The target is a putative Se/S carrier protein-like domain-containing protein from Syntrophomonadaceae.

Target sequence: MDKSLFRTNDYCLFTFGSTSHALKAEAHLKRIGANFITIPTLREISASCGLSIKMYCDNREAYYCSIKENNILVDGVYHVTKRGNKLELQKIEGK

Starting antibody Fv, numbered sequentially along each chain: VH: EVQLVESGGGLVQPGRSLRLSCAASGFTFDDYTMHWVRQAPGKGLEWVSGILYDGSQKGYADSVKGRFTISRDNAKNSLYLQMNSLRAEDTALYYCAKDGWTYFDDTWGFDVWGQGTMVTVSS VL: DIQMTQSPSSVSASVGDRVTITCRATQGIRAFLAWYQQKPGKAPKLLIYAADFLQSGVPSRFSGSGSGTDFTLTISSLQPEDFATYYCQQFSVITSTFGGGTKVEIK

Predicted starting complex, target first:
């Protein structure tokens, strides 16, 4: 895992509708050696599950497809940019 | 100054209940996940319970599940631990601890601790 | 639950020694591992987070390493103020487990 991911100011998130799907996604991404971390869901995101997966945005399509192929439901995909103490969130409308 | 102050400890008999409080100041309390950690006299640290920044999810050590309930009141900057059916092995100094992570603070660890409040469970 | 086994339980050392403390998880953990120092009568102090990031204000003689199941805290040259008990901790978002601790004592 690349440690720079802990402190990046530009990243992508998967959110989940349930803890079960979030945990399945985590286990799957760990199994395939993905570069990700699990974080608390940002307060600015309205989601049912308090767990989200943080990754570099360049990886989001590959990870999304891999998760979907394993019958794991992603509730939302977000691009996050951190500017000082402010976050800019953009929901990505890709399916 | 960032500060956590625990209170509510004391001497209680087995089977009784006690409620601990932790008053937070000097930071935006509802940005952070909060935890209780205990330390029996002469022993190591034992994580007891945690609660997400908005209170939406809670975790418990197996040793306290079903007996302890964590809660928070973000309007009062306060964290609580309701301890029911107390046992002698619950005797410990109970710390309130702040998880350092939020969206603008990447400190993945308990970066602020209180002084602890002592709970003694004995006949 | 993930169990954390910390070794040794104690070590006798002299000022200037290199001290190595290990922590083993029963299951692979990502880099969500922290190290703490605790002196008698005091609350724990965070030293290292995410296995190898040094907390602000912690001397550079402290370092962390490891991934998966095996993690190490190293004190490169022990100082008089470093005699204390050290704990590892793994955690996820709202759950956590501490190791049993390692007491570093004057030889």
């Amino acid at each position: 895992m690349d440690k720079s991911l802990f402190r990046t100011n530009d990243y992508c998130l998967f959110t989940f509708g349930s803890t079960s799907h979030a945990l399945k996604a985590e286990a799957h991404l760990k199994r395939i050696g993905a570069n990700f971390i699990t974080i608390p869901t940002l307060r600015e995101i309205s989601a049912s599950c308090g767990l989200s997966i943080k990754m570099y945005c360049d990886n989001r399509e590959a990870y999304y497809c891999s998760i979907k192929e394993n019958n794991i439901l992603v509730d939302g995909v977000y691009h996050v940019t951190k500017r000082g103490n402010k976050l800019e969130l953009q929901k990505i409308e890709g399916k | 100054e960032v500060q956590l102050v625990e209170s509510g400890g004391g001497l209680v008999q087995p089977g009784r209940s006690l409620r601990l409080s932790c008053a937070a100041s000097g930071f935006t309390f509802d940005d952070y996940t909060m935890h209780w950690v205990r330390q029996a006299p002469g022993k190591g640290l034992e994580w007891v319970s945690g609660i997400l920044y908005d209170g939406s999810q809670k975790g418990y050590a197996d040793s306290v599940k079903g007996r302890f309930t964590i809660s928070r009141d973000n309007a009062k900057n306060s964290l609580y631990l309701q301890m029911n059916s107390l046992r002698a092995e619950d005797t410990a100094l109970y710390y309130c601890a702040k998880d350092g992570w939020t969206y603008f603070d990447d400190t993945w660890g308990f970066d602020v601790w209180g002084q602890g409040t002592m709970v003694t469970v004995s006949s | 639950d993930i169990q954390m086994t910390q070794s040794p339980s104690s070590v006798s050392a002299s000022v200037g020694d290199r001290v190595t403390i290990t922590c083993r998880a029963t299951q692979g953990i990502r880099a969500f591992l922290a190290w703490y120092q605790q002196k008698p009568g005091k609350a724990p102090k965070l030293l290292i987070y995410a296995a190898d990031f040094l907390q602000s204000g912690v001397p550079s003689r402290f370092s962390g390493s490891g991934s998966g199941t095996d993690f190490t805290l190293t004190i490169s040259s022990l100082q008089p103020e470093d005699f204390a008990t050290y704990y590892c901790q793994q955690f996820s978002v709202i759950t956590s487990t501490f190791g049993g601790g390692t007491k570093v004592e004057i030889k």

All structures and binding outcomes here are computed predictions, and none comes from an assay.

The VH W101F/VL D52E variant shows reduced predicted binding to the target. In the starting design, VH Trp101 in CDR-H3 rests on target Ile39 and Pro40, and VL Asp52 in CDR-L2 lies against target Lys3. The variant cannot be placed reliably on the target, so its contacts are unknown. A smaller ring may cover the hydrophobic pair less well, but either edit could be responsible. The starting design remains the running best.

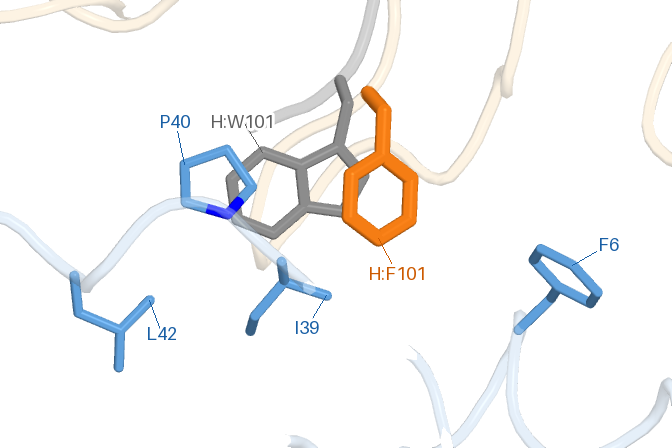
VH W101F is shown near target Phe6, Ile39, Pro40 and Leu42, with the old side chain gray, the new one orange and target residues blue. In every panel, a dashed line is a polar contact in that particular model; the text counts only contacts that most of the models share.

In comparison to the running best, the binder carrying VL I29V shows essentially no change in predicted affinity. Neither isoleucine nor valine makes a lasting target contact from this CDR-L1 position, which probably explains why losing one carbon matters so little. The edit is not kept.

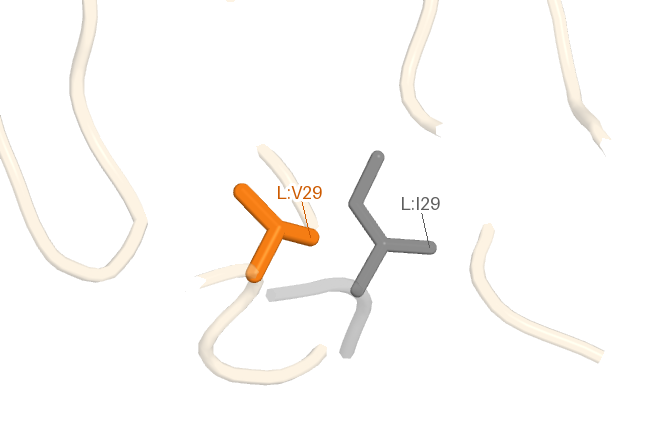
VL I29V is shown with no target residue close enough to draw.

If VL F32I is tested, it should come out about level with the running best. VL Phe32 in CDR-L1 touches target Phe6 and Ile37, while isoleucine reaches only Phe6. Elsewhere, VH Gln57 gains target Leu51, VH Phe104 gains target Lys86, and VL Phe53 loses target Lys3. The aromatic ring appears dispensable, but replacing it brings no benefit, so Phe32 stays.

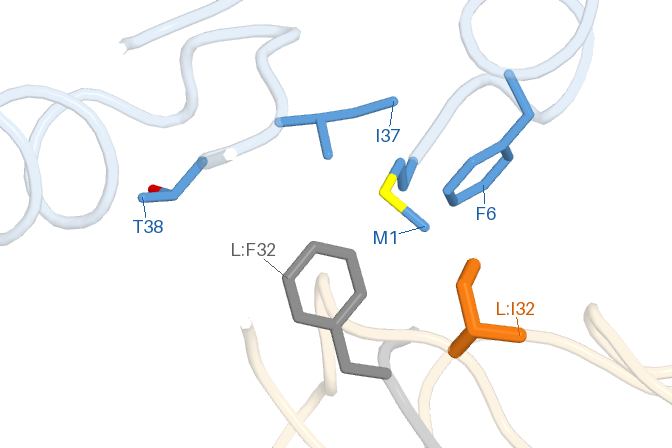
VL F32I is shown near target Met1, Phe6, Ile37 and Thr38.

It is VL G28I that is being evaluated, and the resulting binder is predicted to be about as tight as the running best. The CDR-L1 glycine has no stable contact, and isoleucine only grazes target Lys30, while VH Asp106 loses target Phe6. The added hydrophobic surface seems to find little to bury against. Glycine is retained.

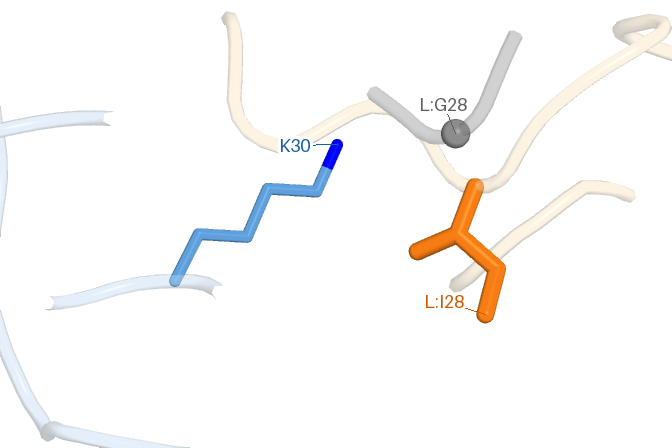
VL G28I is shown near target Lys30.

The VH Y103M variant of the binder keeps roughly the same predicted affinity. VH Tyr103 in CDR-H3 sits against target Leu87. Methionine preserves that contact, reaches target Glu44 and makes a backbone hydrogen bond with target Lys82. A flexible hydrophobic chain can evidently stand in for the ring, but the extra contacts yield no clear gain and the edit is dropped.

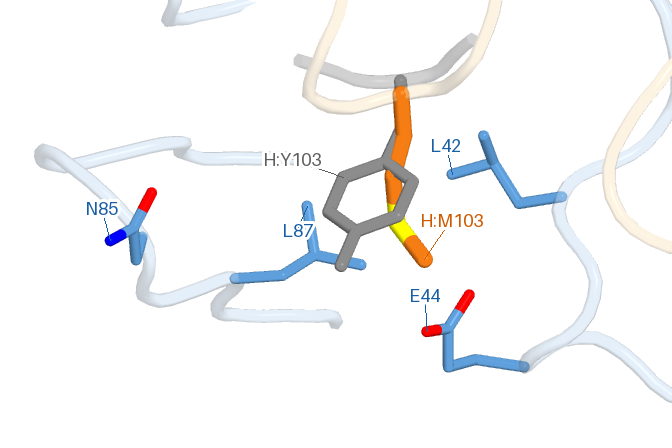
VH Y103M is shown near target Leu42, Glu44, Asn85 and Leu87.

VL F32T leaves modelled binding to the target about unchanged. Like isoleucine, threonine holds on to target Phe6 and gives up target Ile37. Since even a small, partly polar side chain is tolerated, the reach from VL position 32 to Ile37 probably contributes little. The running best keeps Phe32.

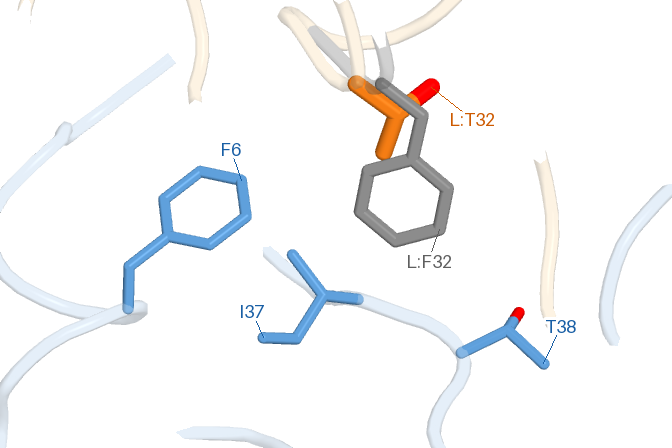
VL F32T is shown near target Phe6, Ile37 and Thr38.

The VH Y103W variant shows essentially unchanged predicted binding. Tryptophan keeps tyrosine's contact with target Leu87, adds target Leu42 and forms a backbone hydrogen bond with target Lys82, while VH Asp106 loses target Phe6. The site has room for a large residue, but more hydrophobic bulk alone does not seem to help. The edit is set aside.

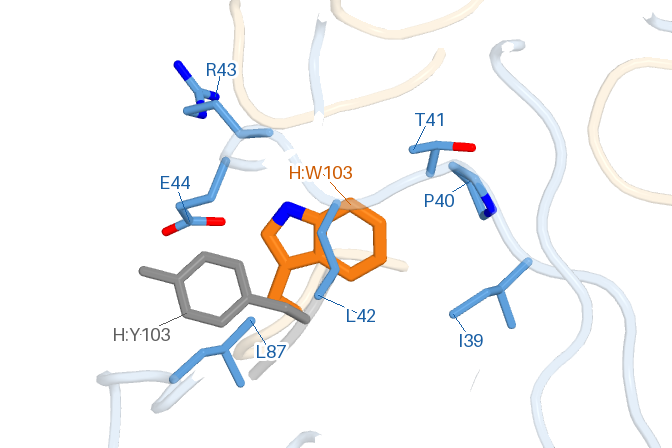
VH Y103W is shown near target residues Ile39 through Glu44 and Leu87.

In comparison to the running best, the binder carrying VH L52Q shows a loss of predicted affinity. VH Leu52 in CDR-H2 lies on target Pro40, and with glutamine the model finds no dependable binding arrangement. A plausible reason is that proline's nonpolar ring suits leucine and offers a polar amide no hydrogen-bonding partner. Leucine stays.

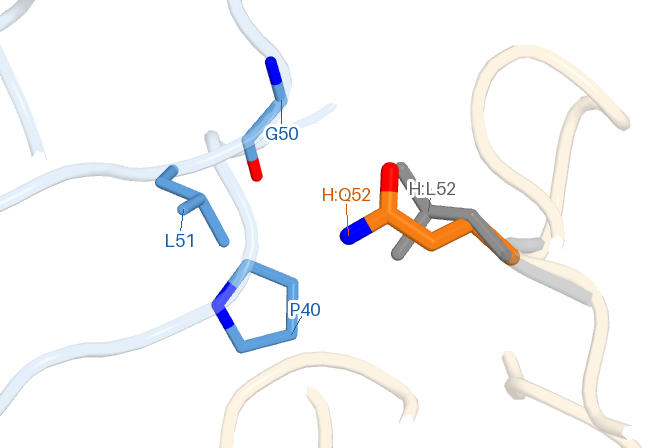
VH L52Q is shown near target Pro40, Gly50 and Leu51, with the variant superimposed on the earlier design's pose.

If VH Q57Y/VL A31D is tested, it should come out far ahead of the running best. VH Gln57 in CDR-H2 only brushes target Thr19, Cys49 and Gly50, whereas tyrosine settles against Thr19 and Leu23 on a target helix. In CDR-L1, VL Asp31 touches target Lys3 as alanine did, now with a complementary charge. VH Trp101 also gains target Leu51, VL Phe32 gains target Met1, and VL Val93 gains target Leu23.

The ring may supply nonpolar packing that glutamine could not, although this design cannot divide the credit between the edits. Both are carried into the new running best.

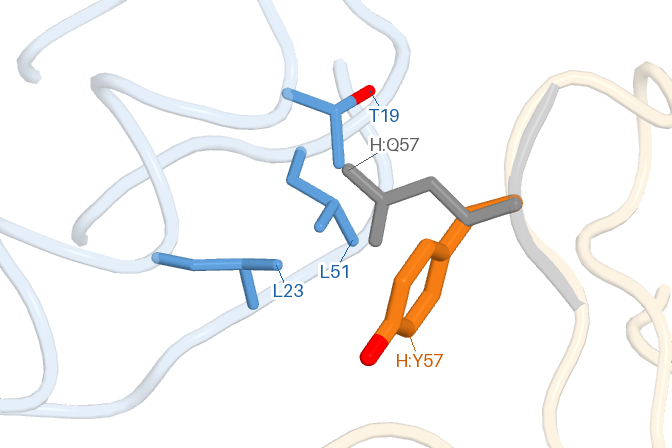
VH Q57Y is shown near target Thr19, Leu23 and Leu51, with the earlier binder superimposed on the variant's pose.

It is VH Y103R that is being evaluated, and the resulting binder is predicted to be tighter than the running best. Tyrosine at this stage touches target Leu42, Arg43 and Leu87. Arginine keeps all three and adds a salt bridge to Glu44 in the same target loop as Arg43. Nearby, VH Tyr53 gains packing and a backbone hydrogen bond with target Arg43, VH Asp30 loses its salt bridge to that residue, and VH Leu52 shifts from target Leu51 to Pro40.

Arginine's long stem can pack while its tip pairs with an acid, which methionine and tryptophan could not offer in the earlier background. This seems to outweigh the nearby positive charge of target Arg43. The edit joins the running best.

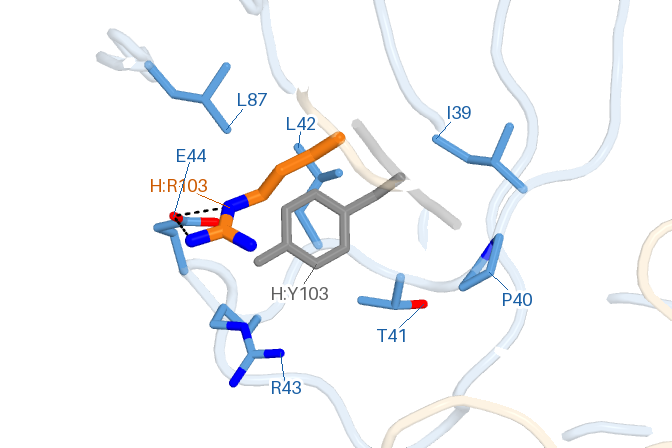
VH Y103R is shown near target residues Ile39 through Glu44 and Leu87.

The VH R103G/VL D52L variant of the binder loses predicted affinity. Glycine gives up the salt bridge to target Glu44 and only skims target Leu42, Lys82 and Leu87. VL Leu52 still touches target Lys3 but cannot form the salt bridge that aspartate makes in the running best. New contacts elsewhere, including a restored bridge from VH Asp30 to target Arg43, do not compensate. Each edit removes a charge pair, so both may contribute, and neither is kept.

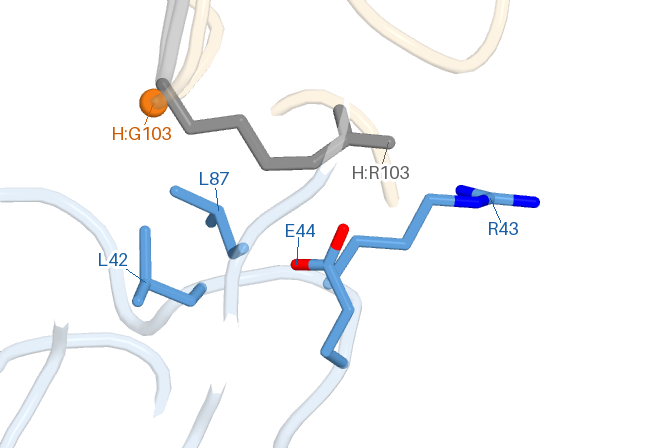
VH R103G is shown near target Leu42, Arg43, Glu44 and Leu87.

VH W108S/VL F53E greatly weakens predicted binding to the target. VH Trp108 in CDR-H3 covers Ile39 on a target strand, and serine makes no persistent contact. In CDR-L2, VL Glu53 stays against target Arg7, as phenylalanine did, and adds a salt bridge. VH Leu52 loses target Pro40, and VH Tyr53 loses its hydrogen bond to the target Arg43 backbone. The new charge pair apparently cannot make up for removing two aromatic side chains, though their separate costs are unknown. Both edits are discarded.

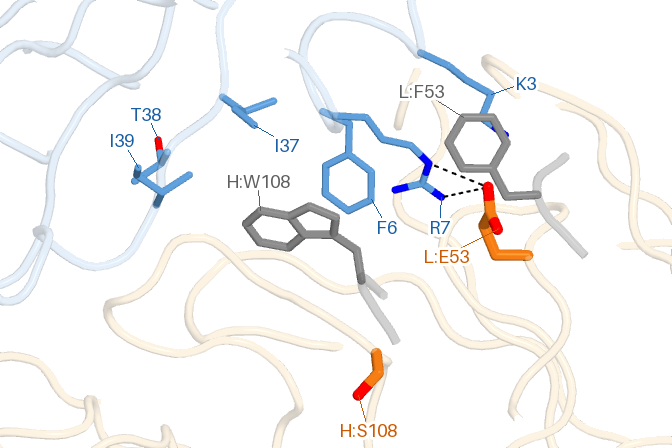
VH W108S/VL F53E is shown near target Lys3, Phe6, Arg7, Ile37, Thr38 and Ile39.

The VH Y57W variant shows reduced predicted binding. In the current model VH Tyr57 lies on target Thr19 and Leu51. Tryptophan touches the same pair, and VL Val93 gains target Leu51, so the contacts do not explain the decline. The larger ring may simply fit less comfortably. Tyrosine stays.

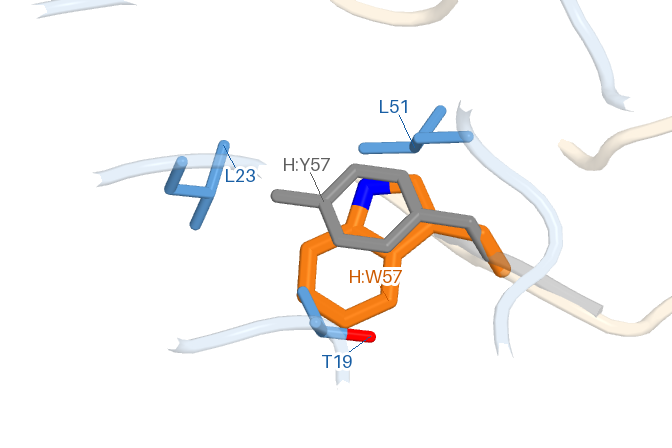
VH Y57W is shown near target Thr19, Leu23 and Leu51.

In comparison to the running best, the binder carrying VL D31I/A51V shows little change in predicted affinity. VL Asp31 has no consistent contact in this comparison, while isoleucine reaches target Met1 and Phe6. At VL position 51 in CDR-L2, alanine and valine both just graze target Lys3. Losing the aspartate at no net cost hints that VH Tyr57 mattered more in the earlier double edit, although new packing could mask a loss. Neither edit is adopted.

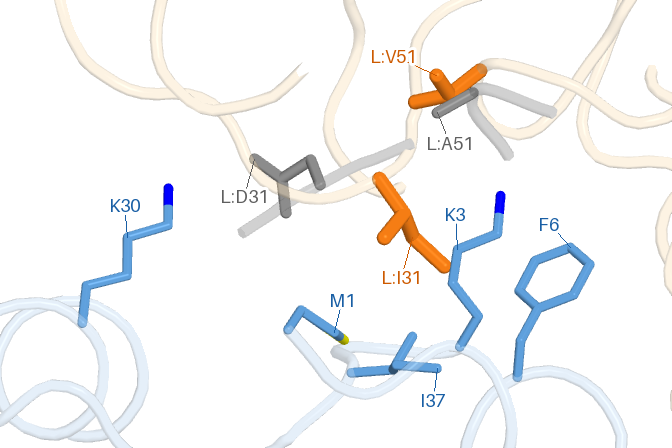
VL D31I/A51V is shown near target Met1, Lys3, Phe6, Lys30 and Ile37.

If VL Q90Y is tested, it should come out ahead of the running best. VL Gln90 in CDR-L3 has no stable target contact, and tyrosine makes only a glancing one with target Lys30. In the same loop, VL Ile94 gains target Glu26 while VL Val93 loses target Ile39. The direct contact seems too slight to explain the gain, so the ring may act by reshaping CDR-L3. The edit is carried forward.

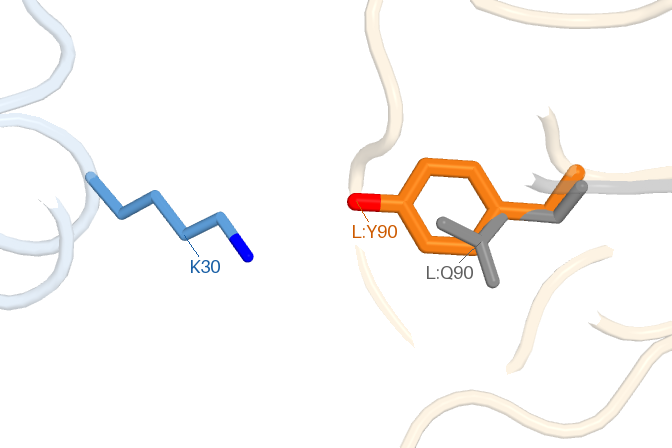
VL Q90Y is shown near target Lys30.

It is VH Y53W that is being evaluated, and the resulting binder is predicted to be looser than the running best. VH Tyr53 in CDR-H2 lies against target Pro40 and Arg43 and hydrogen-bonds to the backbones of target Thr41 and Arg43. Tryptophan retains the Thr41 bond and Arg43 packing but loses the other two. Further away, VL Asp31 gains a salt bridge to target Lys3, and VL Arg30 loses its bond to the target Ala34 backbone. Tyrosine's shape and hydroxyl probably suit this loop better, and it stays.

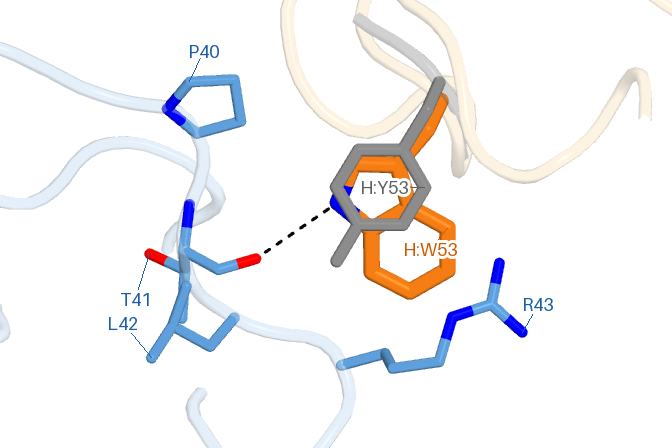
VH Y53W is shown near target Pro40, Thr41, Leu42 and Arg43.

The VL I94R variant of the binder keeps about the same predicted affinity. VL Ile94 in CDR-L3 touches target Leu23, Glu26 and Thr38. Arginine trades Thr38 for target Leu51 and forms a salt bridge with Glu26, but also approaches Lys30 on the same target helix. Attraction and repulsion may roughly cancel. The edit is not kept.

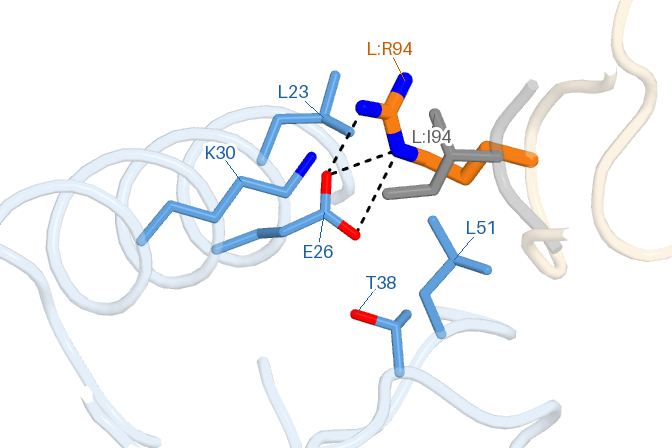
VL I94R is shown near target Leu23, Glu26, Lys30, Thr38 and Leu51.

The best design overall carries VH Q57Y/Y103R and VL A31D/Q90Y. It is predicted to bind far better than the starting design, with a confidently modelled interface.

Final sequences: VH: EVQLVESGGGLVQPGRSLRLSCAASGFTFDDYTMHWVRQAPGKGLEWVSGILYDGSYKGYADSVKGRFTISRDNAKNSLYLQMNSLRAEDTALYYCAKDGWTRFDDTWGFDVWGQGTMVTVSS VL: DIQMTQSPSSVSASVGDRVTITCRATQGIRDFLAWYQQKPGKAPKLLIYAADFLQSGVPSRFSGSGSGTDFTLTISSLQPEDFATYYCQYFSVITSTFGGGTKVEIK

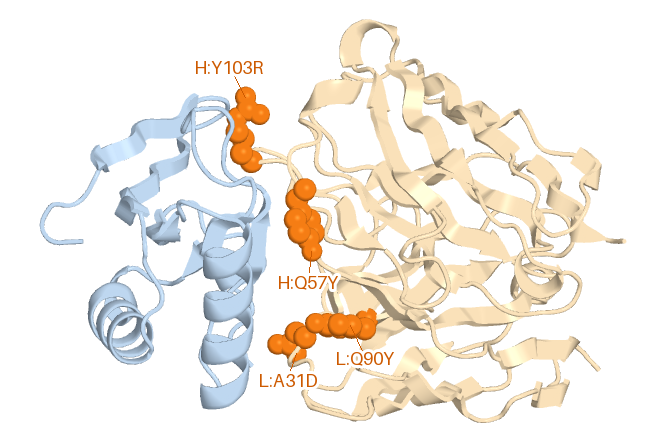
The whole final complex is shown with the target pale blue, the binder pale orange and the side chains that differ from the start as orange spheres.

The predictions favor a binder that covers target Ile39 and Pro40 with nonpolar side chains, here VH Leu52, Trp101 and Trp108. The case for leucine rests on a single edit, while the tryptophans were changed only in pairs with other residues. Tyrosine is preferred to tryptophan at VH 53, where it bonds to the target's loop backbone, and at VH 57, beside target Thr19 and Leu51. VH 103 favors a long, positive side chain that packs on target Leu42 and Leu87 and reaches Glu44. Tyrosine at VL 90 helps, perhaps indirectly.

Around this core, the final model pairs VH Asp31, VH Asp106 and VL Asp52 with target Arg43, Lys82 and Lys3, respectively, though none of these pairs is tested alone. VL positions 28, 29, 31, 32, 51 and 94 tolerate the edits tried without clear gain. The predictions argue against making the hydrophobic core smaller or more polar, enlarging the CDR-H2 tyrosines, or assuming that an extra contact or salt bridge will by itself improve binding.